# Nanobody variants against an archaeal Lrp/AsnC regulator

The target is an Lrp/AsnC family transcriptional regulator from Archaea.

Target sequence: MYEAYLQRREAGSTAIGFVLIGTHPTKEKEVYHALLAIKEVVELYPLFGEYDLIAKVEASDYDTIGEIVVSKIRAIEGVRATKTLARMAF

Starting nanobody (VHH), numbered sequentially along the chain: ELQLVESGGGLVQAGGSLTVSCAASGFTDGRIDDGWSRQAPGKERELVAYISDSGETYYEDTVKGRFTISRDNAKNTLYLQMNSLKPEDTAMYYCARIIQGFPIRIYWGQGTQVTVSG

All structures and binding changes here are computational predictions, not measurements.

## 1. R31N

The binder's R31, in CDR1, has no steady contact with the target. Swapping it for asparagine lowers predicted affinity. N31 finds no partner either, so the contacts do not explain the drop, and the starting design stays.

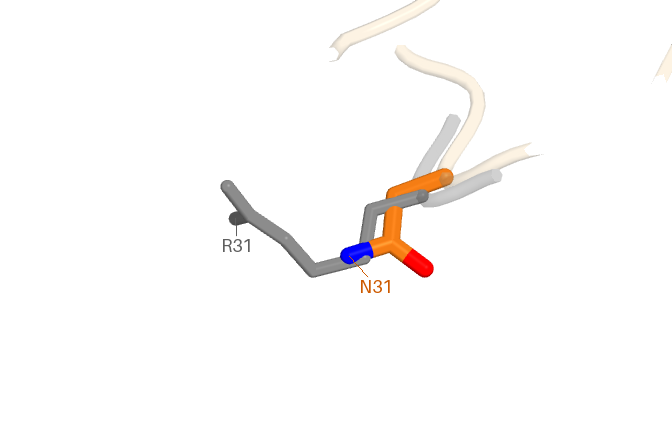
R31N, with no target residue near enough to draw; close-ups show the old side chain gray, the new one orange and target residues blue. Dashes in these pictures mark polar contacts in a single prediction; the text goes by what most predictions agree on, which may be fewer bonds.

## 2. I104M

In CDR3, I104 rests against target L44 and P46, and its backbone hydrogen-bonds to that of L44. With methionine here, computed binding goes down sharply. The mutant cannot be placed reliably on the target. A β-branched isoleucine may hold the extended backbone needed for strand pairing better than a flexible methionine does.

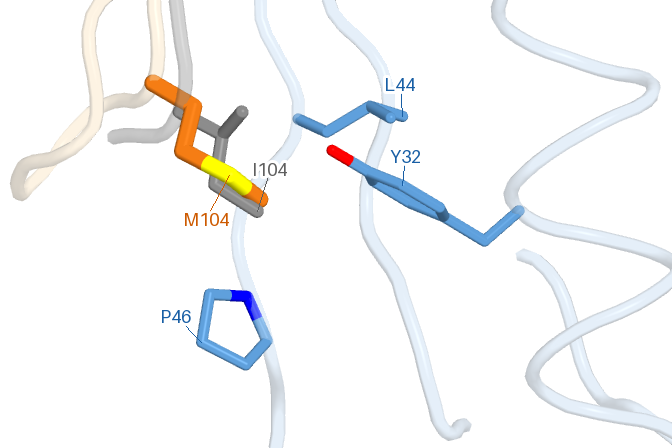
I104M with target Y32, L44 and P46.

## 3. Y50M and I104W

Y50, in CDR2, lies against target helix residues Y32, H33 and L36, while binder I104 meets target L44 and P46. The double mutant underperforms badly in silico, and its binding geometry is uncertain. Losing an aromatic ring over the helix or crowding the strand with tryptophan could each be responsible.

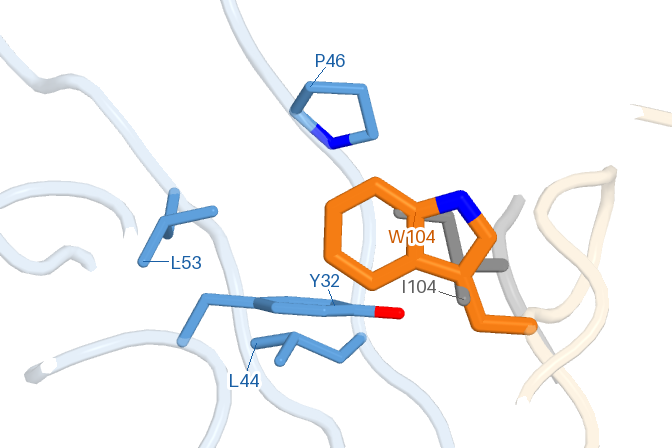
I104W with target Y32, L44, P46 and L53.

## 4. I98L

The CDR3 residue I98, which touches target L36, becomes leucine. Predicted affinity is far lower, and no dependable complex emerges. Since the two side chains match in size and are similarly hydrophobic, shape probably matters here, either against the target or in supporting the loop.

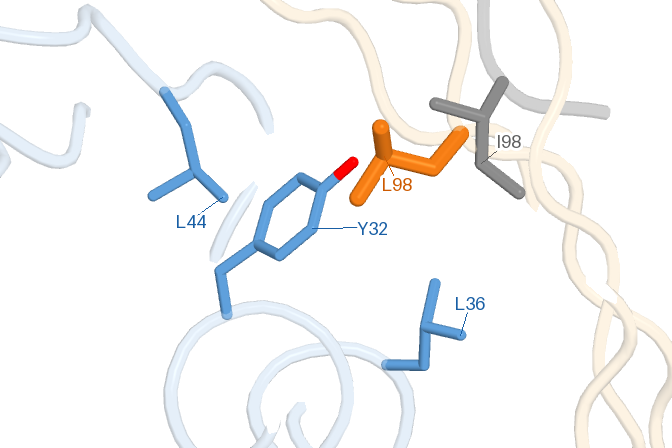
I98L with target Y32, L36 and L44.

## 5. P103L

Leucine replaces P103, a CDR3 residue nestled against E43 and Y45 of the target strand. Computed binding falls steeply, leaving the new contacts unresolved. Proline restricts its own backbone, so it may preset the loop for the strand pairing that begins at the next residue.

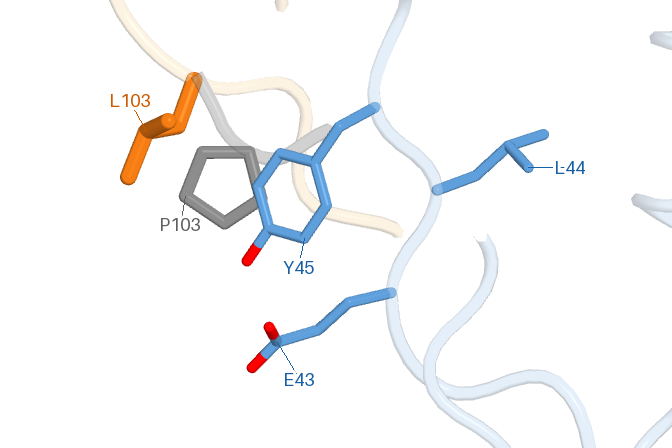
P103L with target E43, L44 and Y45.

## 6. Y50K and I98P

Both swaps face the target helix, where binder Y50 covers Y32, H33 and L36 and binder I98 also reaches L36. This mutant has much lower predicted affinity and no clear docking arrangement. Lysine brings charge to a largely nonpolar contact, and proline could distort CDR3, but their effects cannot be separated.

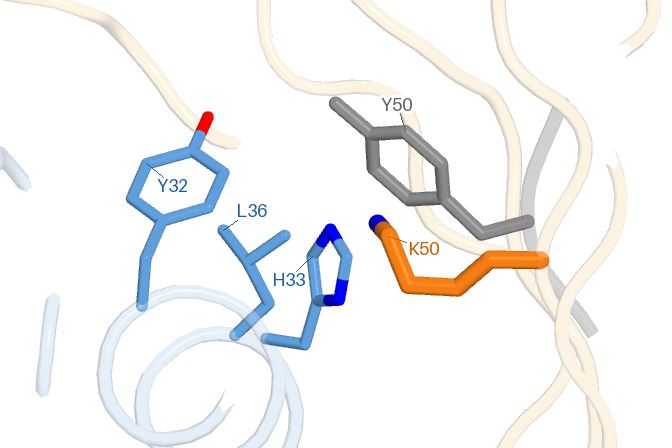
Y50K with target Y32, H33 and L36.

## 7. Y58N and I98F

Y58 in CDR2 leans on target H33, and I98 in CDR3 on target L36. With asparagine and phenylalanine in their places, the design underperforms by a wide margin in silico. The modelled complex is too uncertain to read. Less cover for H33, a poor fit near L36, or both might account for it.

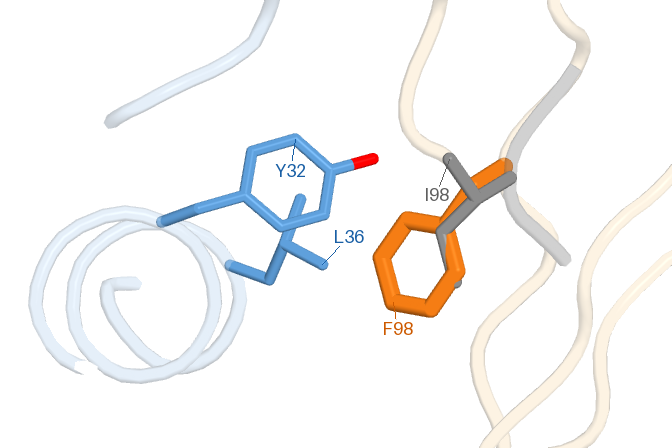
I98F with target Y32 and L36.

## 8. I104L and R105T

These CDR3 neighbours run along the target strand: I104 pairs with target L44 and touches P46, and R105 forms a salt bridge with target E43. Computed binding goes far down when both change, and the nanobody has no trustworthy placement. Threonine cannot supply the positive charge, and leucine moves the branch point outward. Either could contribute.

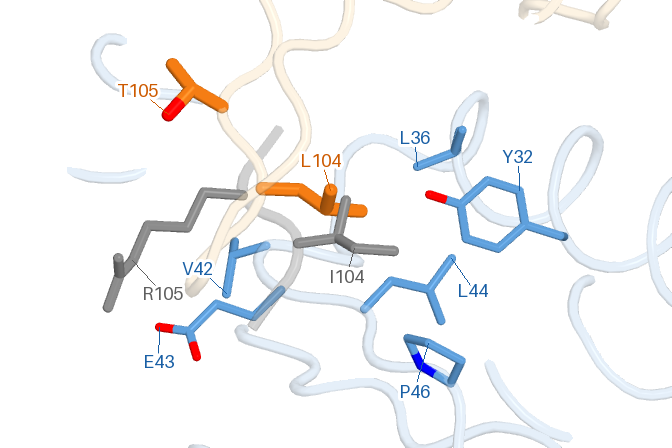
I104L and R105T with target Y32, L36, V42, E43, L44 and P46.

## 9. Y58M and I106L

Binder Y58 touches target H33. I106, in CDR3, sits against target L36 and L44 and shares a backbone hydrogen bond with V42. Predicted affinity is much lower for the double mutant, whose interface is unresolved. Leucine may fit poorly between helix and strand, though the lost ring could also matter. The starting design is still the best design so far.

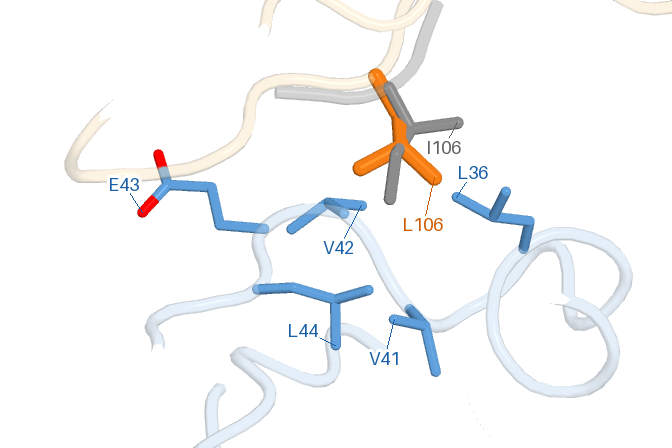
I106L with target L36, V41, V42, E43 and L44.

## 10. F102W

F102, in CDR3, lies against target Y45 and P46. The tryptophan mutant outperforms the starting design in silico. W102 stays against Y45 and now hydrogen-bonds to the backbone of P46, while binder W108 loses contact with target A37. The gain plausibly comes from the indole, which combines an aromatic face with an NH donor that phenylalanine lacks. F102W is carried forward.

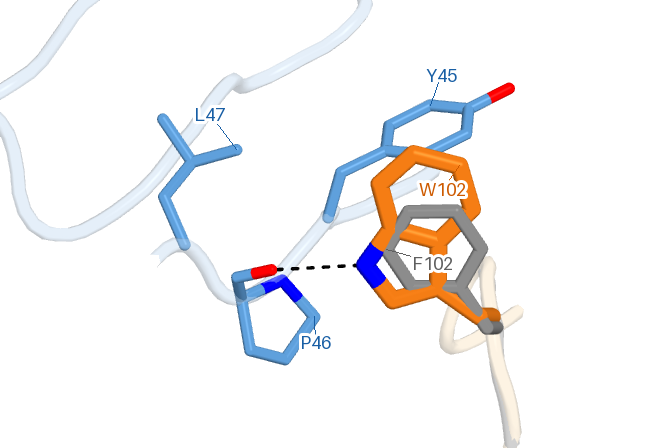
F102W with target Y45, P46 and L47.

## 11. Y58N

Binder Y58, which rests on target H33, becomes asparagine, this time as a lone swap. Computed binding goes down relative to the F102W design. N58 makes no lasting target contact, and binder Y50 no longer lies snugly against target Y32. The short, neutral amide seems to give up the ring's contact with nothing in return.

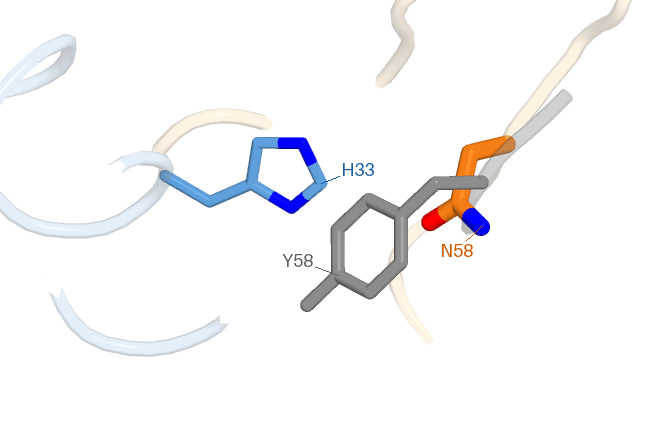
Y58N with target H33.

## 12. I104M

With W102 in place, methionine again replaces binder I104, the partner of target L44 and P46. The mutant falls far below the best design so far in predicted affinity, with no reliable bound structure. The same result in both backgrounds suggests that being hydrophobic is not enough at this position.

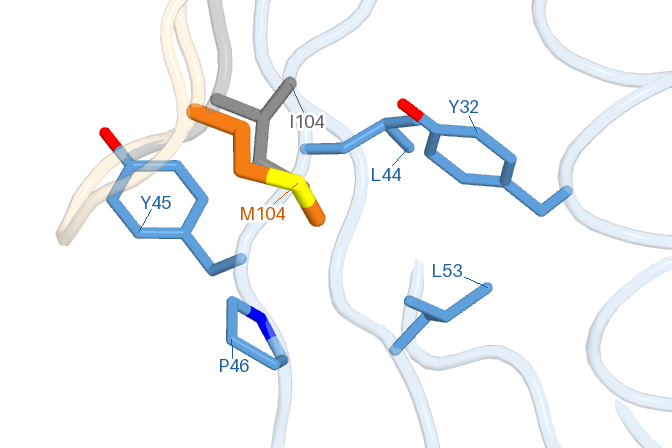
I104M with target Y32, L44, Y45, P46 and L53.

## 13. P103I

Binder P103, set against target E43 and Y45, changes to isoleucine. In silico, this mutant underperforms heavily, and its contacts cannot be assigned. Like leucine, isoleucine offers nonpolar surface but lacks the ring that probably shapes this part of CDR3.

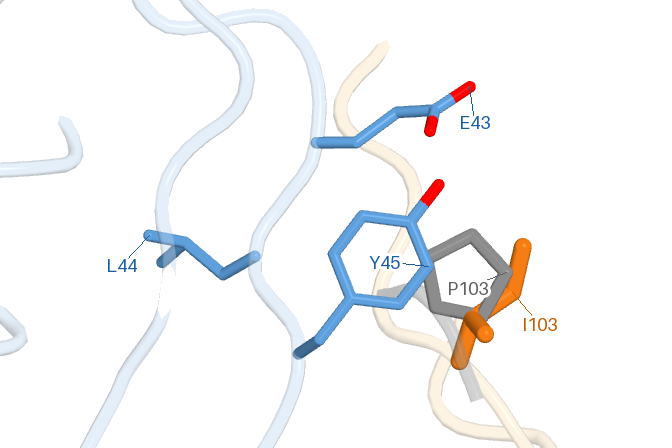
P103I with target E43, L44 and Y45.

## 14. P103N

The same proline beside target E43 and Y45 now gives way to the small, polar asparagine. Computed binding drops a long way, and no convincing complex forms in the model. Polar and nonpolar replacements fare alike, which points to proline's geometry as the important feature.

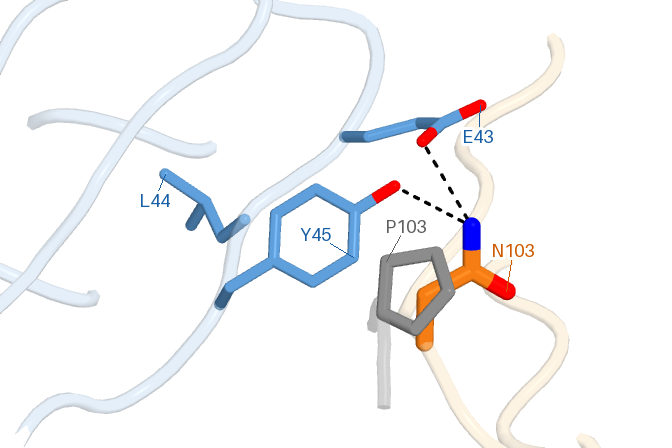
P103N with target E43, L44 and Y45.

## 15. I104Y

Tyrosine takes the place of binder I104, which pairs with target L44 and touches P46. The result is a far lower predicted affinity, with the nanobody's position left in doubt. The ring may be too large. Together with the methionine mutants, this suggests a site suited to a compact, β-branched side chain.

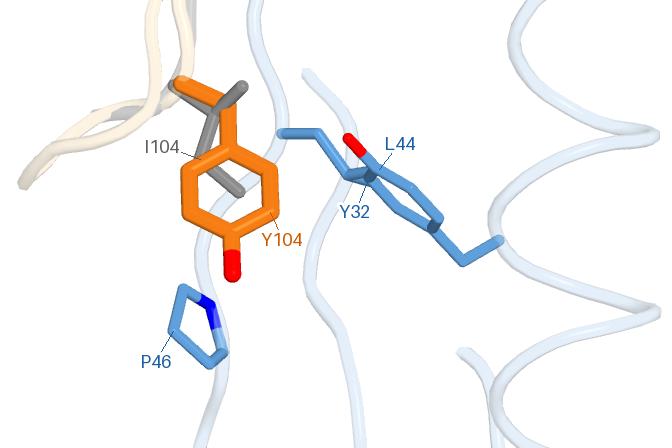
I104Y with target Y32, L44 and P46.

## 16. Y58D

Aspartate replaces binder Y58, whose ring contacts target H33. Computed binding goes up. D58 still touches H33 and forms a salt bridge with target K29, and binder I106 gains a close contact with target V42. Asparagine is about the same size yet underperforms in silico, so the negative charge is the likely advantage. The best design so far now carries Y58D and F102W.

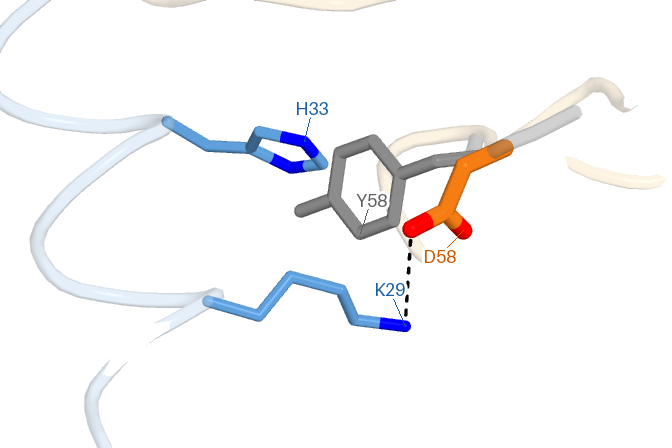
Y58D with target K29 and H33.

## 17. D53S

D53, in CDR2, does not consistently touch the target. With serine here, predicted affinity is essentially unchanged. S53 also stays out of the interface, which probably explains why losing the charge matters so little. The best design so far is unaltered.

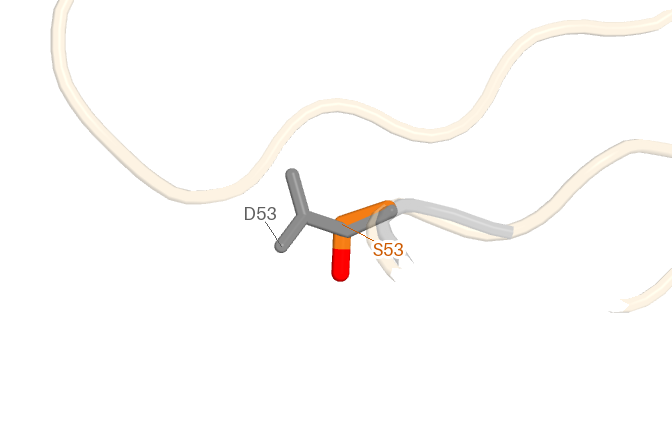
D53S, with no target residue near enough to draw.

## 18. D53S and I98Y

This mutant combines serine at the non-contacting binder position 53 with tyrosine in place of I98, which touches target L36. It outperforms the best design so far in silico, and both swaps are carried forward.

Y98 keeps the L36 contact and S53 still has none, but the surroundings shift. Binder I104 gains contact with target Y32 and stops nestling against L44, though their backbone hydrogen bond remains. Binder W108 regains target A37, while binder Y50 and Q100 lose their hydrogen bonds to Y32.

Because D53S alone is neutral, I98Y is the likely source of the gain, perhaps by resettling CDR3 against the helix. This need not hold for any aromatic ring: mutant 7, with phenylalanine here, has far lower predicted affinity, albeit alongside Y58N and in a different background.

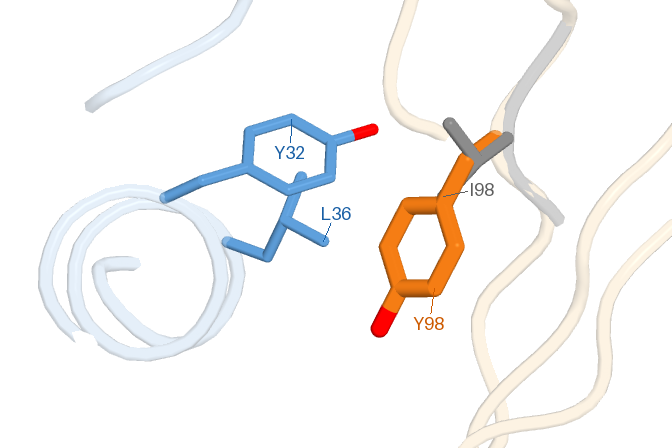
I98Y with target Y32 and L36.

## 19. D58Y and Y98I

Two binder positions return to their starting residues: D58, which bridges to target K29 and touches H33, and Y98, which meets target L36. Computed binding goes down sharply. Y58 and I98 still contact H33 and L36 respectively, but the salt bridge is gone. Binder Y50 and Q100 recover their hydrogen bonds to target Y32, and binder I104 shifts from Y32 back to target L44. Those restored bonds apparently do not make up for the losses, in line with mutants 16 and 18. Neither reversal is kept.

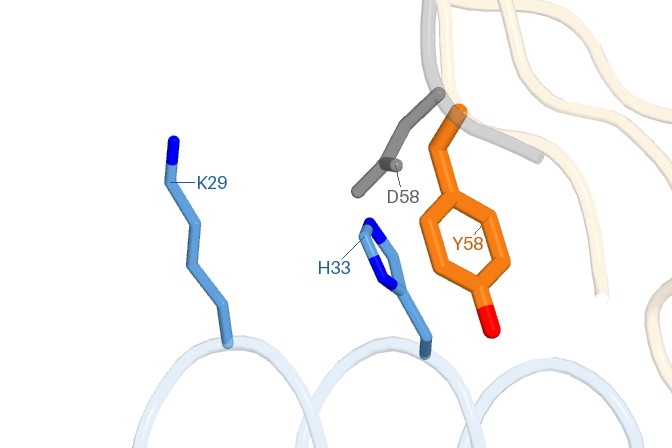
D58Y with target K29 and H33.

## The final design

Mutant 18 is the best overall, carrying D53S, Y58D, I98Y and F102W. Its predicted affinity is far higher than that of the starting design, and its interface is modelled with confidence.

Final sequence: ELQLVESGGGLVQAGGSLTVSCAASGFTDGRIDDGWSRQAPGKERELVAYISSSGETDYEDTVKGRFTISRDNAKNTLYLQMNSLKPEDTAMYYCARYIQGWPIRIYWGQGTQVTVSG

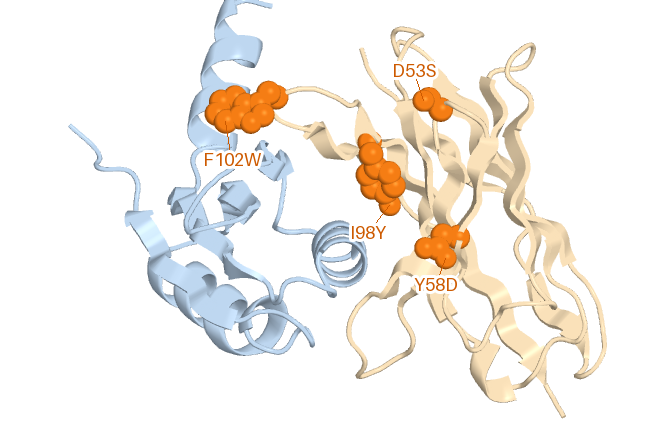
The whole final complex, with the target pale blue, the binder pale orange and side chains that differ from the start as orange spheres.

## What this target wants from a binder

Along the target strand, the predictions favor a CDR3 that pairs backbone to backbone, through binder I104 with target L44 and binder I106 with target V42. Proline is preferred at binder position 103 and isoleucine at 104. Position 102 benefits from tryptophan, which can both cover target Y45 and donate a hydrogen bond to the P46 backbone. Binder R105, which bridges to target E43, and I106 look worth keeping, although neither is changed alone.

Along the target helix, the predictions favor an acidic side chain at binder position 58, facing K29, and tyrosine at 98, against L36. Binder Y50 covers target Y32, H33 and L36, but it too is changed only in double mutants. Framework residues E44, L47 and W108, never varied here, meet target K72, H33 and A37 respectively.

The predictions argue against replacing binder P103, putting flexible or bulky residues at 104, or using a neutral amide at 58. Even mild-looking swaps call for care: I98L sharply reduces computed binding, and away from the interface R31N lowers it while D53S is tolerated.